# Designing a minibinder against rubrerythrin

Target, rubrerythrin from Rhodospirillales: MRMDTVSPMDTLEDFIAHAIALEEDSAIRFDDMADALDVHQNHEVTVLFRKMAHFSRLHLAEAQKLAEGLTLPRFKPWEYKWPQAEPPETPELDATHYLMTPHHALVMALESEKRGHAYYAGLAQSHANARIRELAQEFAEEEAEHVALLEAMMAKYPAPPADWDEDMDPPVSVD

Starting binder: PTRAERIARLADDLRRDLRAVRATGDKIALFRLLRRMADRMREILRGGATLEDLEPVYAVDKQFLPPAQIRQLYRRAQR

This is the structural model for those sequences.
Amino acid sequence: MRMDTVSPMDTLEDFIAHAIALEEDSAIRFDDMADALDVHQNHEVTVLFRKMAHFSRLHLAEAQKLAEGLTLPRFKPWEYKWPQAEPPETPELDATHYLMTPHHALVMALESEKRGHAYYAGLAQSHANARIRELAQEFAEEEAEHVALLEAMMAKYPAPPADWDEDMDPPVSVD
Amino acid sequence: PTRAERIARLADDLRRDLRAVRATGDKIALFRLLRRMADRMREILRGGATLEDLEPVYAVDKQFLPPAQIRQLYRRAQR
Repeated sequence: MRMDTVSPMDTLEDFIAHAIALEEDSAIRFDDMADALDVHQNHEVTVLFRKMAHFSRLHLAEAQKLAEGLTLPRFKPWEYKWPQAEPPETPELDATHYLMTPHHALVMALESEKRGHAYYAGLAQSHANARIRELAQEFAEEEAEHVALLEAMMAKYPAPPADWDEDMDPPVSVD
Repeated sequence: PTRAERIARLADDLRRDLRAVRATGDKIALFRLLRRMADRMREILRGGATLEDLEPVYAVDKQFLPPAQIRQLYRRAQR
């Protein structure tokens, strides 16, 4: 039997533990991207990212309140189940700090928020547990608002000239 | 060297390198270290190791890194 057809996401506790990890990772991601842009003095996009980190921390607190009175599973990093979407990733500091433009940062943030939205929207659409569907719908709506904010900001920051590469080969890690 | 010996060597290298980077506070050095460690973990996994085989590496990660960075490290290793 395939793992995605027998999901350990059956319980409310599993859903809440995953939501907590997603919101914690998102808050750190936005602060890291804001730090990278602040070095370049891009105040408008930096302020947006700080605001989005704040929103992620509010959502984290809401998820933690839902966890009150529950015993949440303690997942090792490889035990999280992300059946339809990868969770948001922390930006790679060497690429973002050295060559990041506002456009590049917004593209990374937008793609990450779209994945978060798809994750919750998928659960809202198809999960067997009605309470999980209801919570996932609420979280998907919040992610959709984040997507809309990022899209609006990105309209102000078009792609750079063609000779600029979003993923210029950064130096390999030193040992 | 056996798989277990390669994993033990990686854990020892990671412990030494994280201790050194932590002493400097250099965020760029930390990111570069974690990227390199993810690449080495990926090689071991592609050679047939399970994620549970990497428990000695995870023990070091918990000592030095916040949970979100550990999750990112393991996502990169599995790519």

All structures and binding effects described here were predicted by computation, not measured in a laboratory.

## 1. R71N and Y74V

This pair of swaps in binder helix 4 was predicted to be severely damaging. Arg71 had formed salt bridges with the target's Glu24 and Asp25 and lain against Ala21, Pro77 and Tyr80, while the binder's Tyr74 covered target Pro77 and Trp78. The variant could not be docked with confidence, plausibly because two shorter side chains gave up both charge pairing and contact area.

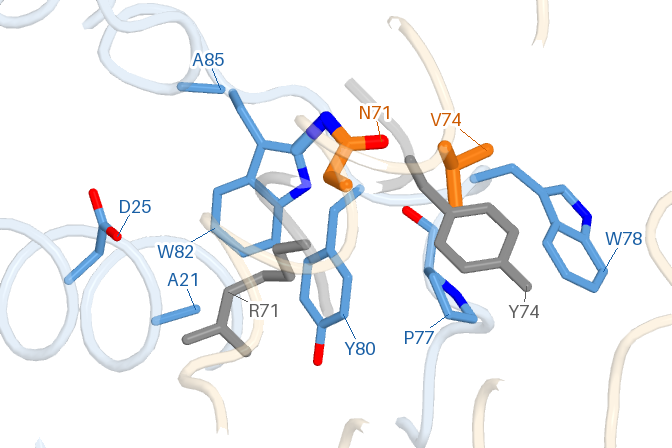
R71N and Y74V near target Asp25, Pro77, Trp78 and Tyr80, with old side chains gray, new ones orange and target residues blue. Only one of the repeated predictions is pictured each time, with dashes for its possible hydrogen bonds; only those that persist from model to model count as bonds in the text.

## 2. R32V and R76F

Both swaps together were predicted to be tolerated, though they were not kept. In helix 2, Val32 lost the faint contact Arg32 had made with target Asp94. In helix 4, Phe76 traded a salt bridge to target Glu92 for packing against Leu93, and the hydrophobic contact may have offset the lost charge pair.

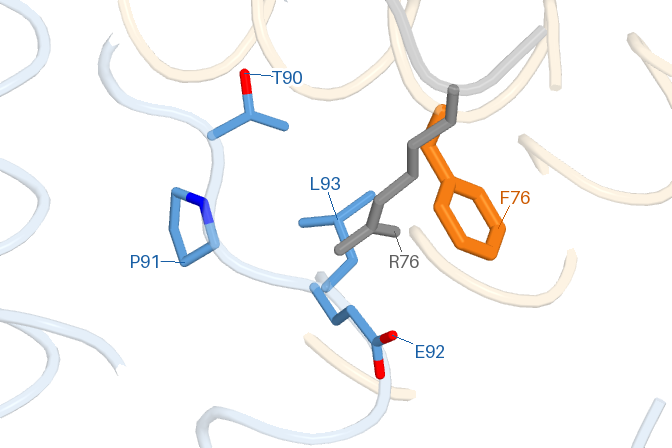
R76F beside target Pro91, Glu92 and Leu93.

## 3. F31K and R76Y

The variant was predicted to be advantageous and became the best design so far. In helix 2, Phe31 had rested on target Asp94, whereas Lys31 formed a salt bridge with target Asp32. Tyr76 left target Glu92 for Leu93, and the binder shifted its position. Lysine probably suits these acidic surroundings better than phenylalanine, although the swaps were not tested separately.

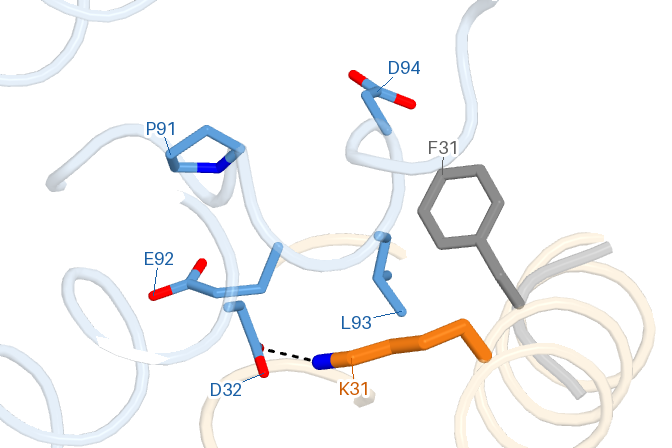
F31K with target Asp32 and the stretch from Pro91 to Asp94.

## 4. R71H and Y74L

A heavily damaging effect was predicted for these swaps. The binder's Leu74 still touched target Pro77 and Trp78. His71 lay against the same pair and hydrogen-bonded to target Trp82, but the salt bridges to Glu24 and Asp25 were gone, and the binder had moved. Histidine, shorter and mostly neutral, seems a poor substitute for arginine here.

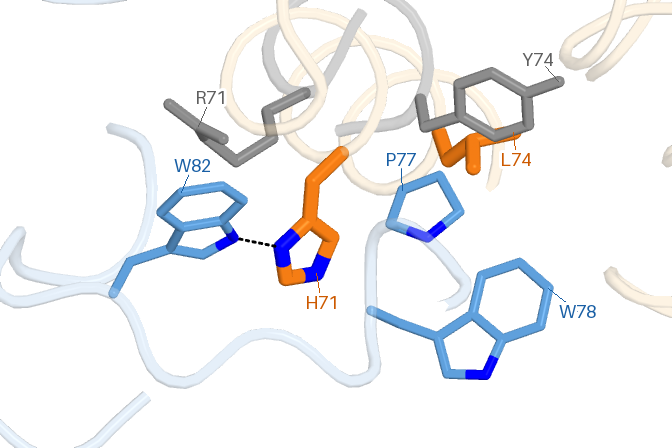
R71H and Y74L near target Pro77, Trp78 and Trp82, with the old binder superimposed on the new pose.

## 5. I70P and R71H

These neighboring swaps were predicted to be severely damaging. No reliable complex emerged. The binder's Ile70 had touched target Pro77, next to the salt bridges made by Arg71. Besides the loss of those bridges, proline may have distorted helix 4, since it lacks a backbone hydrogen-bond donor.

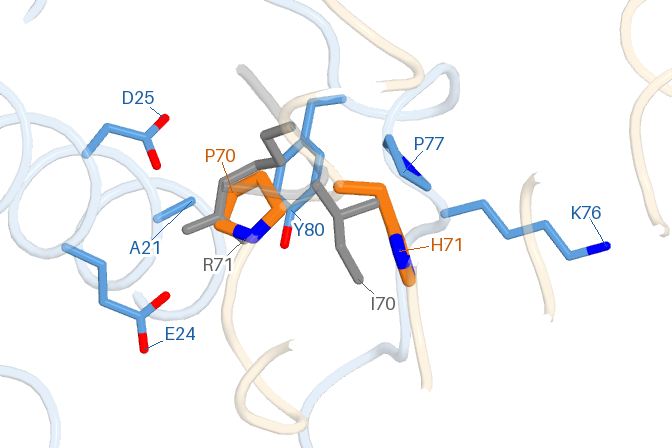
I70P and R71H near target Glu24, Asp25 and Pro77, with the variant superimposed on the earlier design's pose.

## 6. Y58F and R71S

The prediction for this variant was strongly damaging. Its placement on the target was uncertain. Tyr58, in binder helix 3, had packed against target Lys76, Pro77 and Trp78, and phenylalanine retains that ring. The likelier cause was Ser71, too small and uncharged to replace arginine at the target's acidic pair.

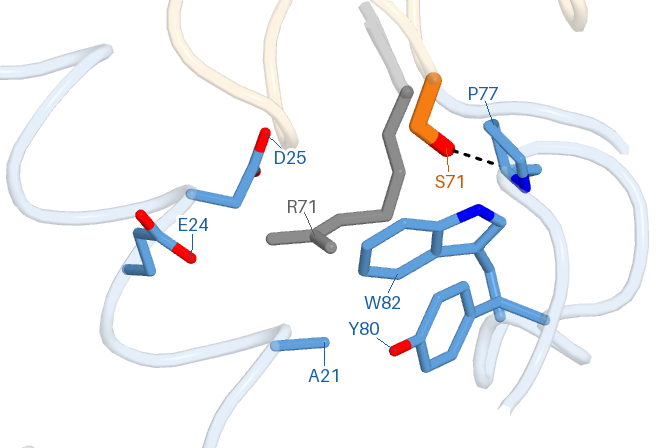
R71S among target Ala21, Glu24, Asp25, Pro77 and Tyr80.

## 7. R71F and Q72N

Together, these helix 4 swaps were predicted to be very damaging. The model found no convincing binding arrangement. Phe71 offered bulk but no charge for target Glu24 and Asp25. Asn72 also shortened a side chain that had hydrogen-bonded to target Glu92 and touched Thr90 and Leu93, so either swap could have contributed.

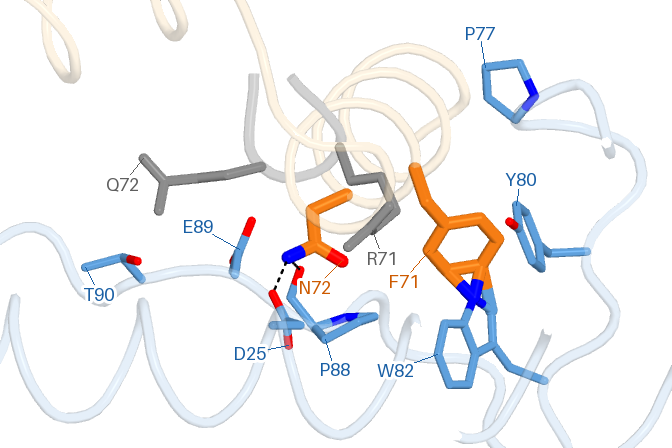
R71F and Q72N near target Asp25, Pro77, Tyr80 and Thr90.

## 8. K31F and L73I

This combination was predicted to be damaging. Back at binder position 31, phenylalanine lost the salt bridge to target Asp32 and only grazed Pro91 and Glu92. Position 73, in helix 4, made no lasting target contact with either side chain. That suggests a preference for a polar residue at 31, though an indirect effect of Ile73 remains possible.

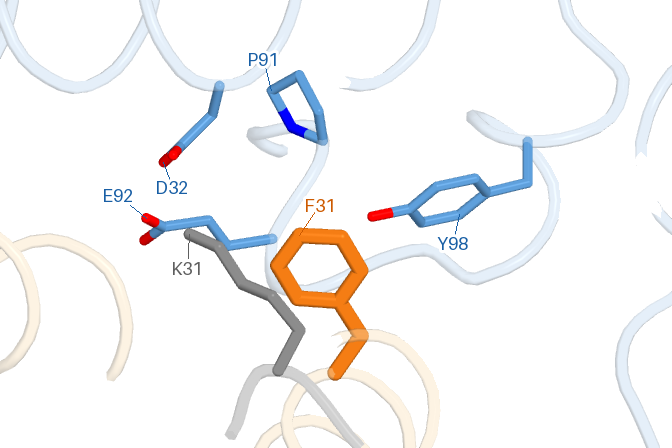
K31F near target Asp32, Pro91 and Glu92.

## 9. I28A and A68Q

The swaps were predicted to be tolerated and were not carried forward. Binder position 28, in helix 2, stayed clear of the target. In helix 4, Ala68 had fitted against target Glu24, Asp25 and Ile28, while Gln68 touched only Ile28. A new contact between binder Leu34 and target Leu93 may have compensated.

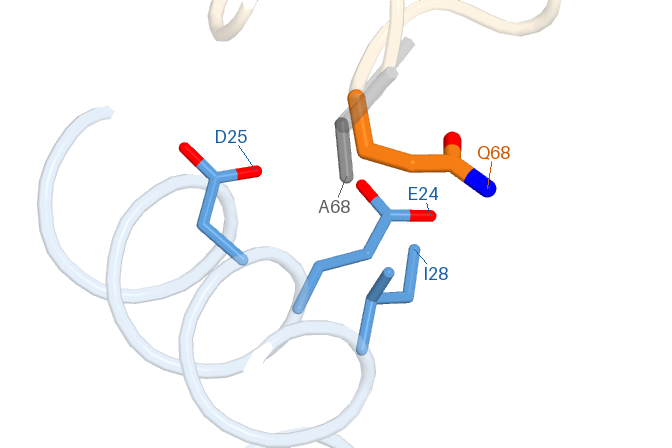
A68Q beside target Glu24, Asp25 and Ile28.

## 10. E55K and R79L

A damaging outcome was predicted here. In helix 3, Glu55 had formed a salt bridge with target Lys76, and Lys55 put a like charge beside it. At the binder's C-terminus, Leu79 touched target Pro87 but lost arginine's salt bridge to Glu89 and hydrogen bond to Thr90. Both the repulsion and the lost polar contacts could have mattered.

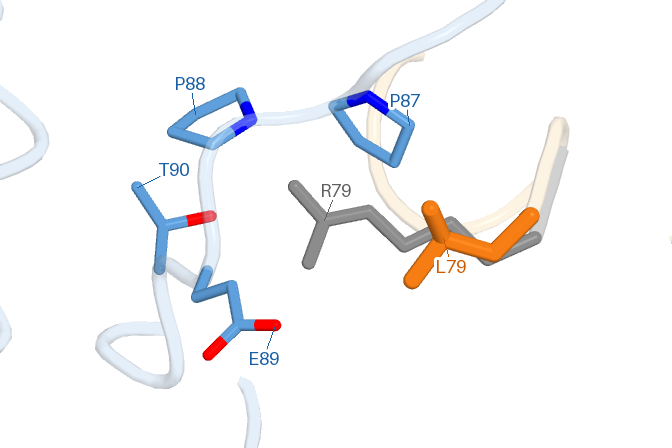
R79L beside the target stretch from Pro87 to Thr90.

## 11. L51H and K62E

These swaps were predicted to be advantageous, giving a new best design so far. His51, in helix 3, packed against target Trp78 as leucine had. In a binder loop, Lys62 had made no stable contact, but Glu62 formed a salt bridge with target Lys76. The charge reversal is a plausible source of the gain, although histidine's ring may also have helped.

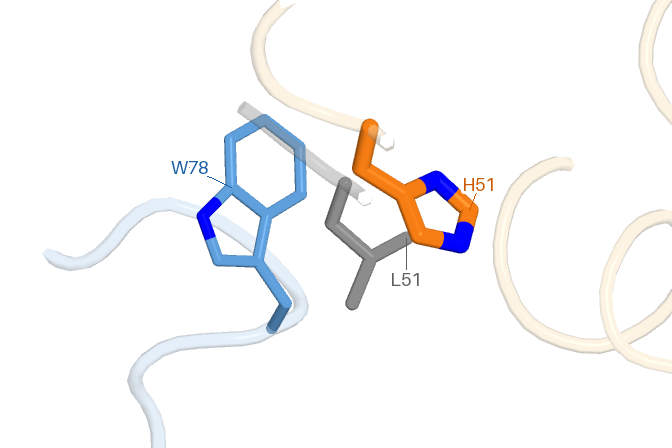
L51H beside target Trp78.

## 12. K31Q and R35L

This helix 2 variant was predicted to be tolerated, leaving the best design so far unchanged. Gln31 lost the salt bridge to target Asp32 but still touched Leu93, and Leu35 retained arginine's packing against target Leu93 and Asp94. The salt bridge from position 31 therefore appeared dispensable, at least with a polar replacement and Leu35 alongside.

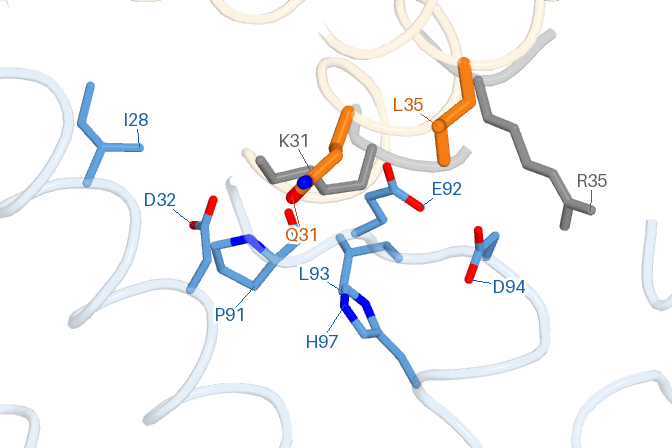
K31Q and R35L near target Asp32, Leu93 and Asp94.

## 13. Y58R and A68K

Introducing both basic residues was predicted to be severely damaging. The complex could not be modelled reliably. Arg58 removed an aromatic ring from target Trp78 and may have been repelled by the nearby target Lys76. Lys68 replaced an alanine lying against target Glu24 and Ile28. Since glutamine had been accommodated there, size alone is an unconvincing explanation.

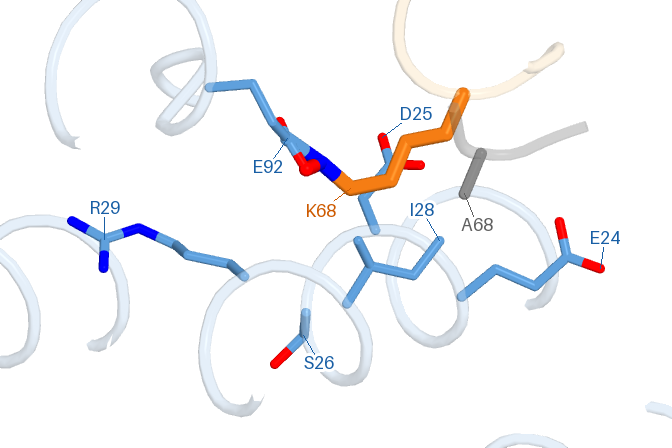
A68K near target Glu24, Asp25 and Ile28.

## 14. E52T and R71Y

The predicted effect was highly damaging. In helix 3, Thr52 lost the hydrogen bond and packing that Glu52 had made with target Trp78. Tyr71 lay against target Pro77 and Trp82 without bridging to Glu24 or Asp25, and the binder shifted. Again, a ring did not appear to make up for arginine's charge.

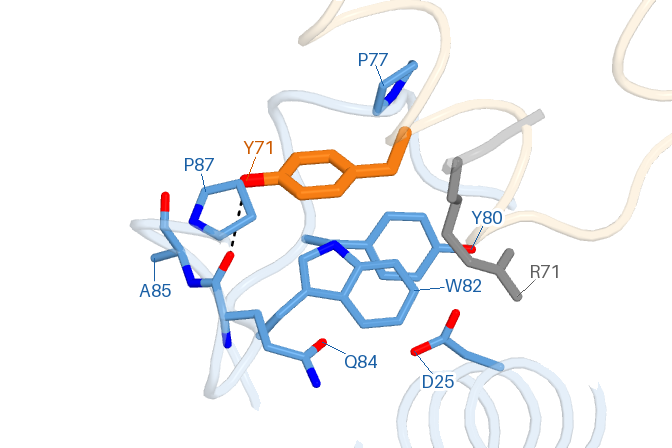
R71Y near target Asp25, Pro77, Tyr80 and Trp82.

## 15. Q72Y and R79S

This variant was predicted to be damaging. By now Gln72, in helix 4, hydrogen-bonded to target Asp32 and touched Leu93, whereas Tyr72 merely brushed Asp32. The terminal Ser79 touched target Pro91, replacing arginine's faint contacts with Thr90 and Glu92. Binder Tyr76 also left target Leu93 and hydrogen-bonded to Asp94. Poorer packing around Leu93 may have outweighed the new contacts.

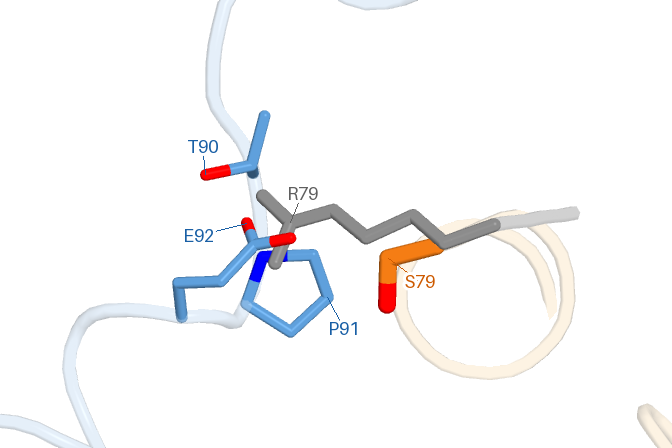
R79S beside target Thr90, Pro91 and Glu92.

## 16. A59D and Q69R

The pair was predicted to be advantageous and was kept. Binder position 59, in a loop, had no persistent target contact before or after. In helix 4, Gln69 had only skimmed target Ile28, while Arg69 packed against it and formed a salt bridge with Asp32. Binder Lys31 also gained a bridge to target Asp35. Arginine's long stem and charged tip seem well matched to this spot, though Asp59 may have helped indirectly.

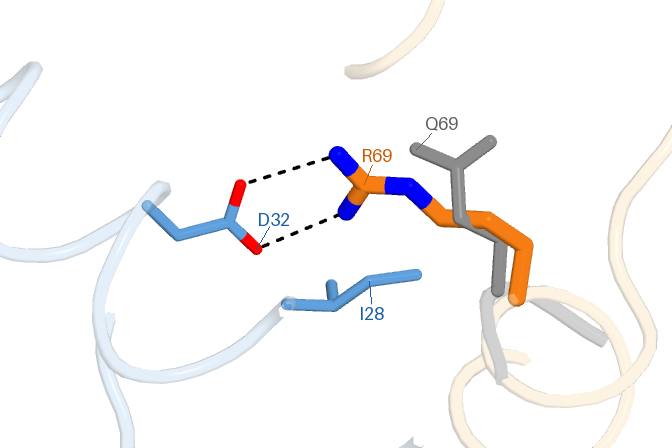
Q69R beside target Ile28 and Asp32.

## The final design and what the target wants

Variant 16 was the best overall, carrying F31K, L51H, A59D, K62E, Q69R and R76Y. It was predicted to be far better than the starting binder, with a confidently modelled interface.

Final binder: PTRAERIARLADDLRRDLRAVRATGDKIALKRLLRRMADRMREILRGGATHEDLEPVYDVDEQFLPPARIRQLYRYAQR

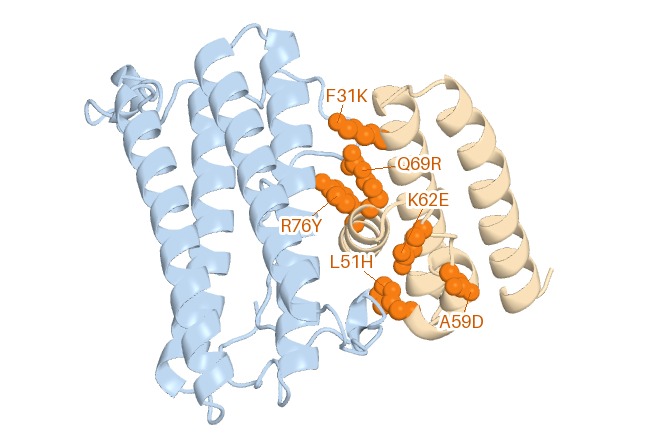
The final complex, with the target pale blue, the binder pale orange and side chains that differ from the start as orange spheres.

The predictions favor positive charge facing the target's acidic helix. Binder Arg71 pairs with Glu24 and Asp25, Arg75 with Asp25, Arg69 with Asp32, Lys27 with Asp35, and Lys31 with both Asp32 and Asp35. Arg71 looks the most important: every variant lacking it was predicted to be severely damaging, although each also carried a second swap.

Around target Trp78, the favored design packs the rings of His51, Tyr58 and Tyr74 and adds a hydrogen bond from Glu52. Target Lys76 appears to prefer acidic partners, namely Glu55 and perhaps Glu62, whose salt bridge was not evident in the final model. The target loop around Leu93 accepts an aromatic residue at binder position 76, supported by Gln72, which also hydrogen-bonds to target Asp32.

The predictions argue against replacing Arg71. More tentatively, they discourage basic residues near target Lys76, phenylalanine at binder position 31, tyrosine at 72 and proline within helix 4.